The target is a DNA-binding transcriptional regulator of the GntR family.

Target sequence: MAFRAQDLSQTRSAVDTIFEALREAIVKGDLEQGAQLRQEQIAAAFNVSRIPVREAIARLEQLGLVETQRYRGAFVTQLNIADIEEVFRLRALIEAEAIRHAVPRLDSVSLTRARKAATAFHDATDPADWMDRNREFHAALYRPDLQPRTDAILTNLLNLSDRFLRAQLYLTAGQARADREHRQILAACEAGDADLAADLTAQHIRGAMASLLAHLTEQQAPAV

Starting nanobody, numbered sequentially along the chain: QVQLVETGGGLVQPGGSLRLSCTASGFTFDDGYSNWVRQAPGKGLEWLSFIIELVGTTIYADSVKGRFTISRDNAKNTLYLQMNSLQPDDTAVYFCAKGGVPPFGPGKTYWGQGTQVTVSS

The predicted pose of the binder on its target:
Amino acid sequence: MAFRAQDLSQTRSAVDTIFEALREAIVKGDLEQGAQLRQEQIAAAFNVSRIPVREAIARLEQLGLVETQRYRGAFVTQLNIADIEEVFRLRALIEAEAIRHAVPRLDSVSLTRARKAATAFHDATDPADWMDRNREFHAALYRPDLQPRTDAILTNLLNLSDRFLRAQLYLTAGQARADREHRQILAACEAGDADLAADLTAQHIRGAMASLLAHLTEQQAPAV
Amino acid sequence: QVQLVETGGGLVQPGGSLRLSCTASGFTFDDGYSNWVRQAPGKGLEWLSFIIELVGTTIYADSVKGRFTISRDNAKNTLYLQMNSLQPDDTAVYFCAKGGVPPFGPGKTYWGQGTQVTVSS
Repeated sequence: MAFRAQDLSQTRSAVDTIFEALREAIVKGDLEQGAQLRQEQIAAAFNVSRIPVREAIARLEQLGLVETQRYRGAFVTQLNIADIEEVFRLRALIEAEAIRHAVPRLDSVSLTRARKAATAFHDATDPADWMDRNREFHAALYRPDLQPRTDAILTNLLNLSDRFLRAQLYLTAGQARADREHRQILAACEAGDADLAADLTAQHIRGAMASLLAHLTEQQAPAV
Repeated sequence: QVQLVETGGGLVQPGGSLRLSCTASGFTFDDGYSNWVRQAPGKGLEWLSFIIELVGTTIYADSVKGRFTISRDNAKNTLYLQMNSLQPDDTAVYFCAKGGVPPFGPGKTYWGQGTQVTVSS
């Protein structure tokens, strides 16, 4: 009746535990950008072999939080201001094309999900919720099921930009503007105006970077 | 000592133009981003423009887009703001600021002392 088979779910639990611990450390800054993830040190810390560690690191790389350098190992992704500008510029180009392609192919399910996400973004009080609700809103409008290669590229770019914004504790000045811009994008989608939706989306993304940088500058203004 | 010093402020008539300069000493413009910010009487700070140093990308607030131009001269270690079509509501103290904020967490931002611009007949 009771027999002791090797529990494959326990191996997956170790991977999940390591993944979540490393992800949290990266997001909180306990593991600094550019830091090396040393597999043997991590394996020793969790009292496991290197196999689940290697799999957890591979998952982090898929999320853009880690980069693997051939023959040197894995490192926490490192971005300067010029890198962030490039990421947002690429996001603007690719997301505008994604929504332009999707608008003629939107259905009532996608629009309902987008409306719910827009309302949840409006009501959110925590910057982490803003980012999740923002990603949900745009994903509902991009039809990633119809554009899987575009979605893969965007997922990488979004992880890079979201990590930067989350690590900076994304700052409140932009929520009201983003909420208005979301409603404008949604209205263009509901009207079937693909070109307008694309233009508004590109403006929205470029505006987010400008708002972030302006706010970081204002945070360190001299005392009045 | 690290300093940013703004010059070029003054009194100008509506519709006029003015060029502000911000000269750095104790460091060079090299990485990060450089800004112009203003504070009108009795109001908060208003960000106007920045330039991202390594790539040269410029970004403007909607209130000044098309009228103001940010630029820099690395040989003179100087940041500029060309202001055209000035109106009375452009009256403010104008500051330059250099942000070297790393992608994760706060960095050091350097501010000038400001220069007064007054647009009045």

All structures and effects on binding described here were computed, not measured in an experiment.

## Variant 1: T57R/K108T

The binder's T57, in CDR2, lay against target E85 and hydrogen-bonded to it, while K108 in CDR3 only grazed target Q220. T57R/K108T was predicted to be strongly unfavorable for binding, so the starting nanobody remained the working design. No reliable pose emerged. Arginine might seem a natural partner for glutamate, but it may be too long for a spot where threonine already reached.

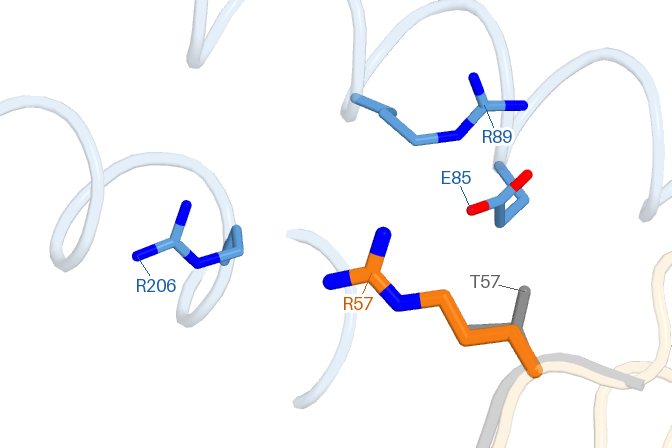
T57R overlaid on the earlier pose, with the old side chain gray, the new one orange and target E85, R89 and R206 blue. Here and below, any dashes link polar atoms that lie close in one sampled model; the text goes by what most predictions agree on, which may be fewer bonds.

## Variant 2: T57N/P102F

T57, the partner of target E85, became asparagine, and CDR3's P102, which had no consistent contact, became phenylalanine. Predicted binding after T57N/P102F was weaker. The binder could not be placed with confidence. Asparagine can still hydrogen-bond, but may pack less well without threonine's methyl group.

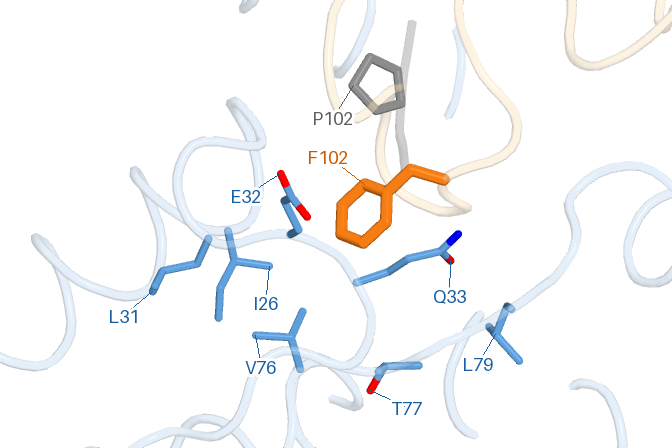
P102F with nearby target residues, including L31, Q33, V76 and L79.

## Variant 3: T57N/V101W

Here the same swap opposite target E85 was paired with tryptophan at V101, a CDR3 residue that brushed target I81. Modelled binding was diminished. With no dependable pose, the effect of the bulky indole could not be separated from that of T57N.

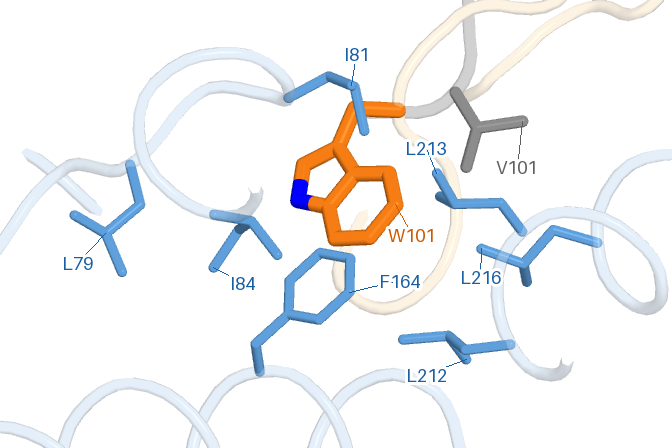
V101W overlaid on the earlier pose, near target L79, I81, F164 and L216.

## Variant 4: V101Y/G105S

Both swaps fell in CDR3, where V101 lightly touched target I81 and G105 grazed target Q168. The pair was computed to be very unfavorable for binding. No convincing complex formed, and such faint original contacts do not explain so large a loss.

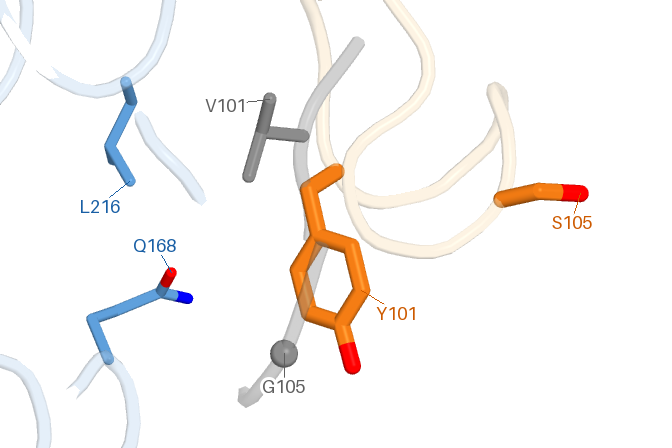
V101Y/G105S superposed on the earlier pose, with target Q168 and L216.

## Variant 5: F50S/V55I

In CDR2, F50 rested on the target's helical A210 and L213, while V55 just reached target A82 and E85. Binding after F50S/V55I was predicted to be much weaker. The pose was uncertain, but trading an aromatic ring for a small polar group on a hydrophobic surface seems a likelier cause than adding one carbon to valine.

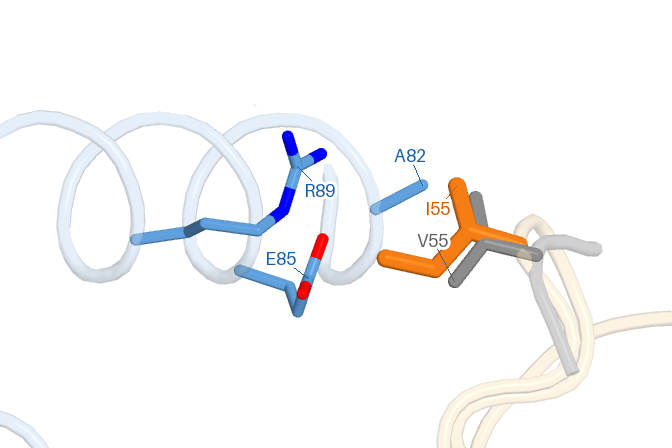
V55I overlaid on the earlier pose, beside target A82, E85 and R89.

## Variant 6: G32Y/T57N

This variant put tyrosine at CDR1's G32, which skimmed target I81, and again placed asparagine opposite target E85. Predicted binding was reduced, with no trustworthy pose. All three variants carrying T57N lost ground, which points toward that swap, although it was never tested alone.

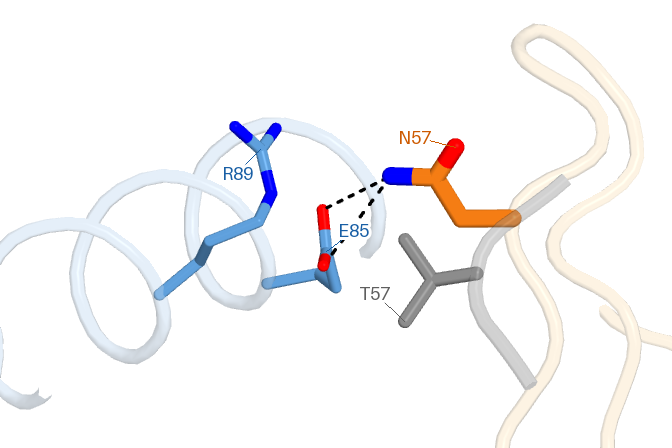
T57N with target E85 and R89.

## Variant 7: F50S/V101G

These swaps removed the binder ring covering target A210 and L213 and the valine side chain close to target I81. F50S/V101G was predicted to be highly unfavorable for binding. Again the binder found no clear placement. A second large loss with F50S, alongside a different swap, suggests that the ring mattered.

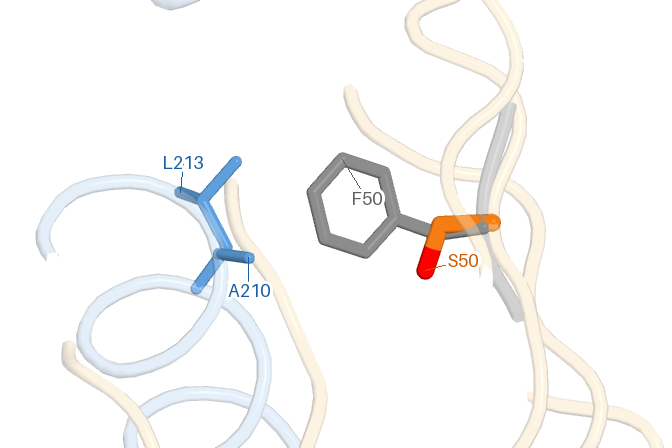
F50S superposed on the earlier pose, facing target A210 and L213.

## Variant 8: P102V/P103A

Two adjacent CDR3 prolines were replaced: P102, without a lasting contact, and P103, which leaned on target Q33. Computed binding after P102V/P103A was stronger, and this became the working design.

A103 made a main-chain hydrogen bond to the backbone of target L79 and nestled against target N80 and F164. V102 only brushed target Q33 and L79, and the binder's T109 gained contact with target T217. Proline restricts the backbone and has no amide hydrogen, so removing the pair may have let CDR3 settle alongside the target's loop.

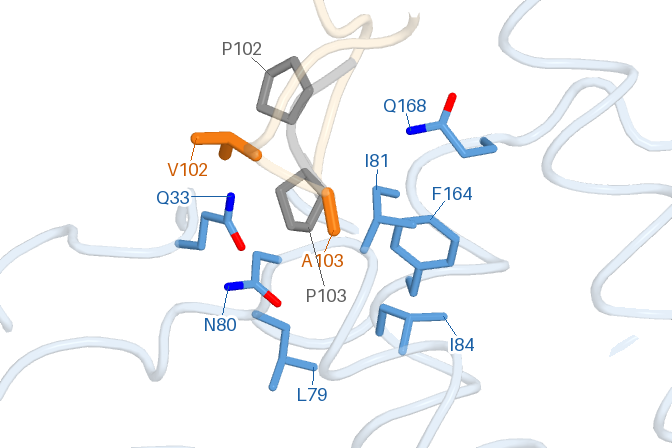
P102V/P103A with target residues including Q33, L79, N80 and F164.

## Variant 9: F50W/K108E

Here F50, lying on target L213 in the new working design, was enlarged, and K108, at the edge of target Q220, had its charge reversed. Modelled binding was greatly diminished, and no pose was reliable. Tryptophan may be too large for the site, though the charge reversal could also be responsible.

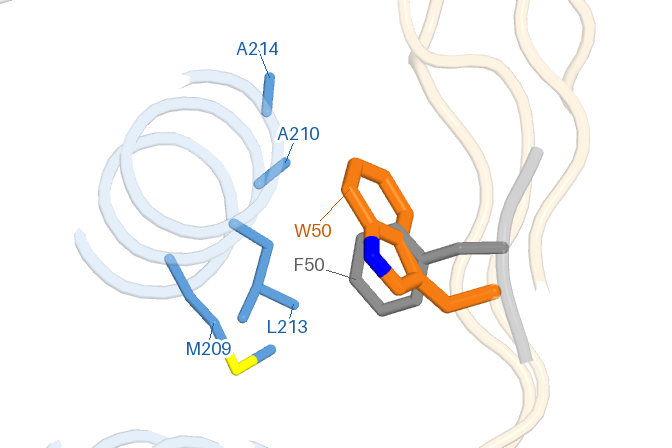
F50W with target M209, A210, L213 and A214.

## Variant 10: Y33F/G105L

CDR1's Y33 packed against target I81 and L213, while G105 had no persistent contact. Y33F/G105L was predicted to be unfavorable for binding.

F33 kept both hydrophobic contacts, and L105 grazed target Q33. In the framework, L45 gained contact with target A221 and W47 a backbone hydrogen bond to target E218, while T109 came away from target T217. These mixed changes do not clearly explain the loss; either the tyrosine hydroxyl or glycine's flexibility may have been missed.

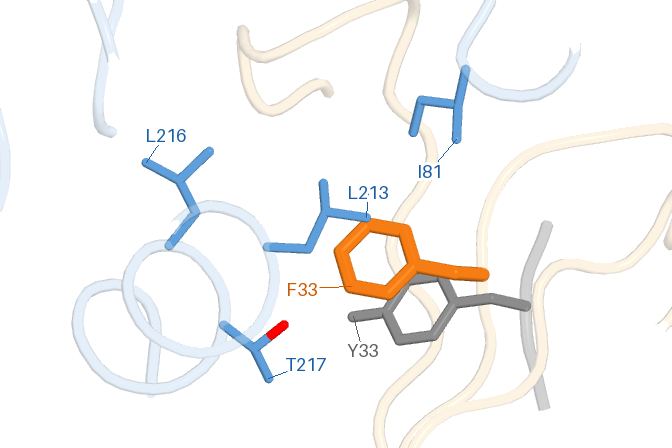
Y33F with target I81, L213, L216 and T217.

## Variant 11: Y33P/A97M

Proline replaced the Y33 ring that spanned target I81 and L213, and methionine replaced A97, which just touched target T217 from the base of CDR3. Predicted binding after these swaps was far weaker. No credible pose remained. Proline probably forfeited the ring's packing and may have distorted the backbone too.

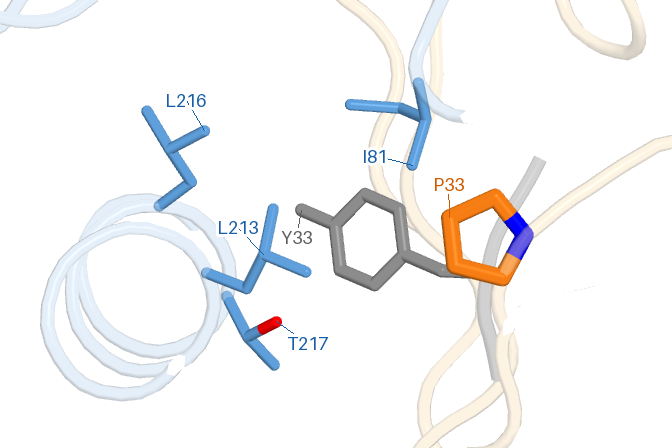
Y33P overlaid on the earlier pose, with target I81, L213, L216 and T217.

## Variant 12: Y33A/T57A

This variant trimmed two binder residues to alanine: Y33, on target I81 and L213, and T57, bonded to target E85. Computed binding was sharply reduced, leaving the placement unresolved. Alanine supplies neither a ring nor a hydroxyl, so two separate holds were plausibly lost together.

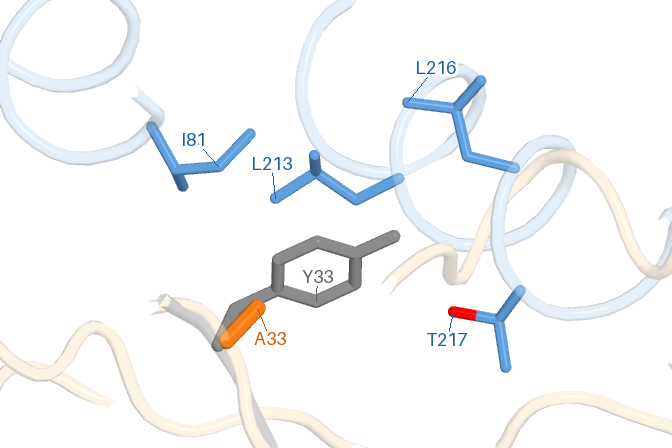
Y33A superposed on the earlier pose, with target I81, L213, L216 and T217.

## Variant 13: V102P/A103R

V102, which skimmed target Q33 and L79, returned to proline. A103, bonded to the target's L79 backbone and touching its N80 and F164, became arginine. V102P/A103R was predicted to be roughly neutral for binding and was not carried forward.

Neither new residue held a steady contact, and the binder's G107 and T109 lost their backbone hydrogen bonds to target Q220. The contacts do not explain the unchanged outcome, which cautions against crediting the earlier gain solely to the bond with target L79.

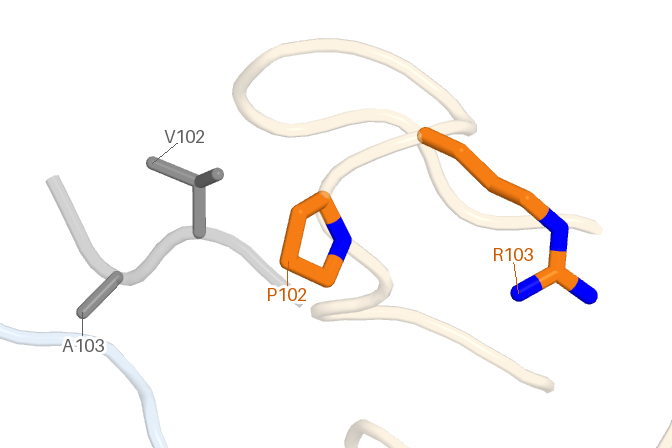
V102P/A103R with the old binder laid onto the new pose and no target residue near enough to draw.

## Variant 14: N35H/F104T

N35 in CDR1 hydrogen-bonded to target T217, and F104 in CDR3 sat among target Q33, L79, R163 and F164. Modelled binding after N35H/F104T was much weaker. There was no dependable structure to inspect. Histidine may not reproduce asparagine's bonding geometry, and threonine would fill little of the space left by the ring.

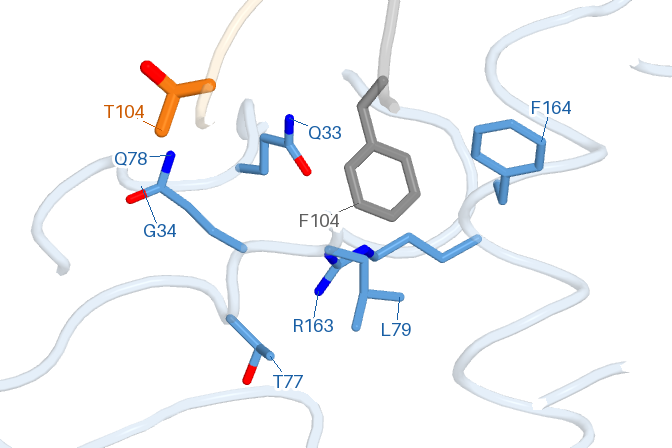
F104T overlaid on the earlier pose, near target Q33, L79, R163 and F164.

## Variant 15: Y33A/V102A

Here alanine replaced both Y33, against target I81 and L213, and V102, in light contact with target Q33 and L79. Predicted binding was severely diminished, with no secure pose. Every variant lacking a ring at binder position 33 suffered a large loss, making Y33A the likelier cause.

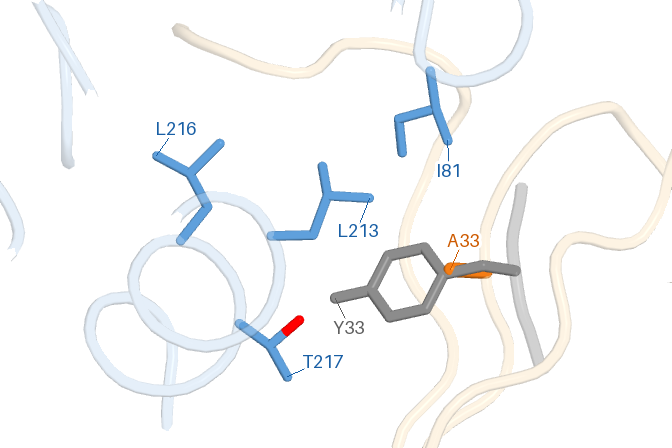
Y33A with target I81, L213, L216 and T217.

## Variant 16: A103L/P106T

A103, bonded to the target's L79 backbone and resting on its N80 and F164, became leucine. P106, a CDR3 residue with no stable contact, became threonine. A103L/P106T was predicted to be strongly favorable for binding and gave the new working design.

L103 kept the backbone bond and packed against target L79, F164 and L216. T106 met target E32 and Q33, hydrogen-bonding to the latter's backbone. V102 now pressed on target Q78 and L79, and W47 gained a backbone hydrogen bond to target E218, although T109 lost contact with target T217. Leucine probably filled a hydrophobic patch while threonine secured its polar edge, but neither swap was tested alone.

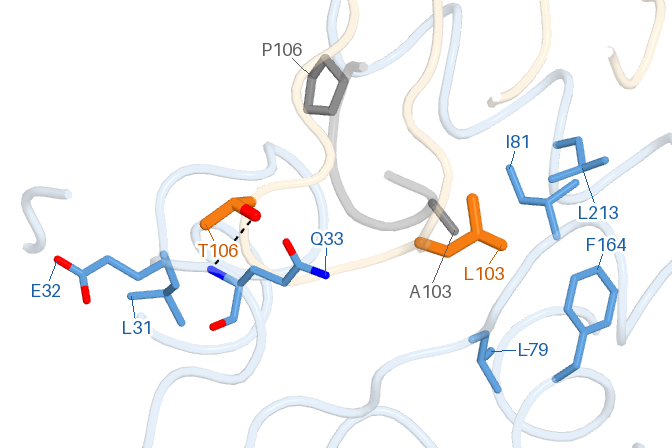
A103L/P106T with target residues including E32, Q33, L79 and F164.

## Variant 17: V102P/G105N

The binder's V102 now lay against target Q78 and L79, and G105 skirted target I26, L31, E32, Q33 and V76. Binding after V102P/G105N was computed to be far weaker, so the working design stood.

P102 only grazed target Q33 and L79, and N105 just reached target E32. V101 lost its backbone bond to target I81, and L103 lost both its bond and its packing with target L79. Proline at 102 had been tolerated in variant 13, so either this more closely fitted loop could no longer accept it, or asparagine crowded the space around glycine.

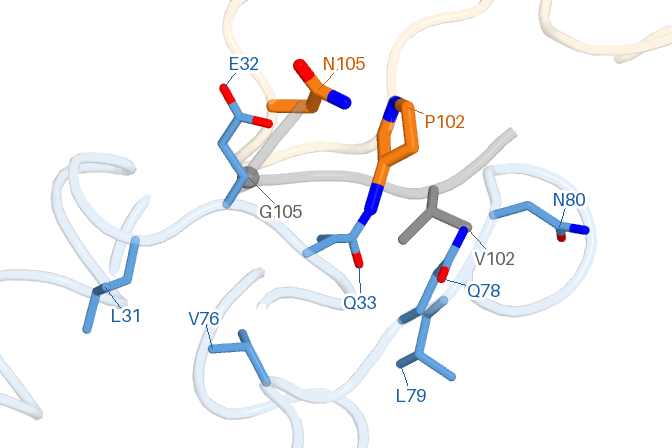
V102P/G105N with target residues including E32, Q33, Q78 and L79.

## The best design and what the target favors

Variant 16 ranked best, carrying P102V/P103L/P106T relative to the start. Its predicted binding was far better than the starting nanobody's, with moderate confidence in the modelled interface.

Final sequence: QVQLVETGGGLVQPGGSLRLSCTASGFTFDDGYSNWVRQAPGKGLEWLSFIIELVGTTIYADSVKGRFTISRDNAKNTLYLQMNSLQPDDTAVYFCAKGGVVLFGTGKTYWGQGTQVTVSS

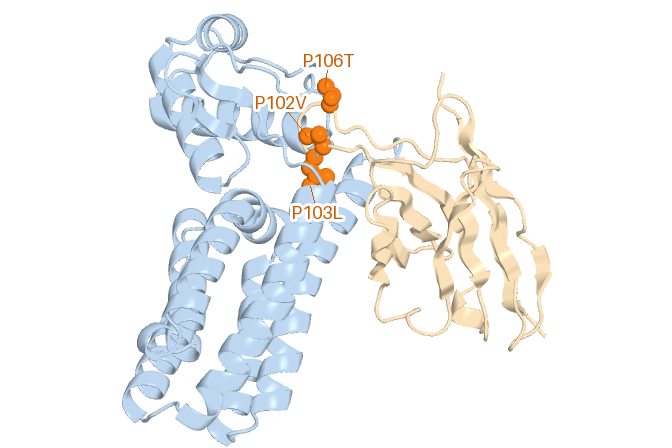
The final complex, with the target pale blue, the binder pale orange and the side chains changed by P102V/P103L/P106T as orange spheres.

The predictions favor aromatic cover for the target's helices: binder Y33 on target I81 and L213, and F50 on target A210 and L213. Compact polar residues flank these rings, with T57 bonding to target E85 and N35, like Y33, to target T217. Binder W47, T109 and W111, never varied, extend the interface along target A214 to P222.

In CDR3, the predictions favor backbone bonds from V101 and L103 to target I81 and L79, with valine at 102, leucine at 103, glycine at 105 and threonine at 106. In that arrangement, the binder's F104 sits in a largely hydrophobic site that includes target I26, L65, A167, L171 and L216.

They argue against losing the rings at binder positions 33, 50 or 104, enlarging 50, 101 or 105, and replacing N35 or T57. Because every swap came paired, the firmest warnings are the repeated ones, especially those at 33, 50 and 57.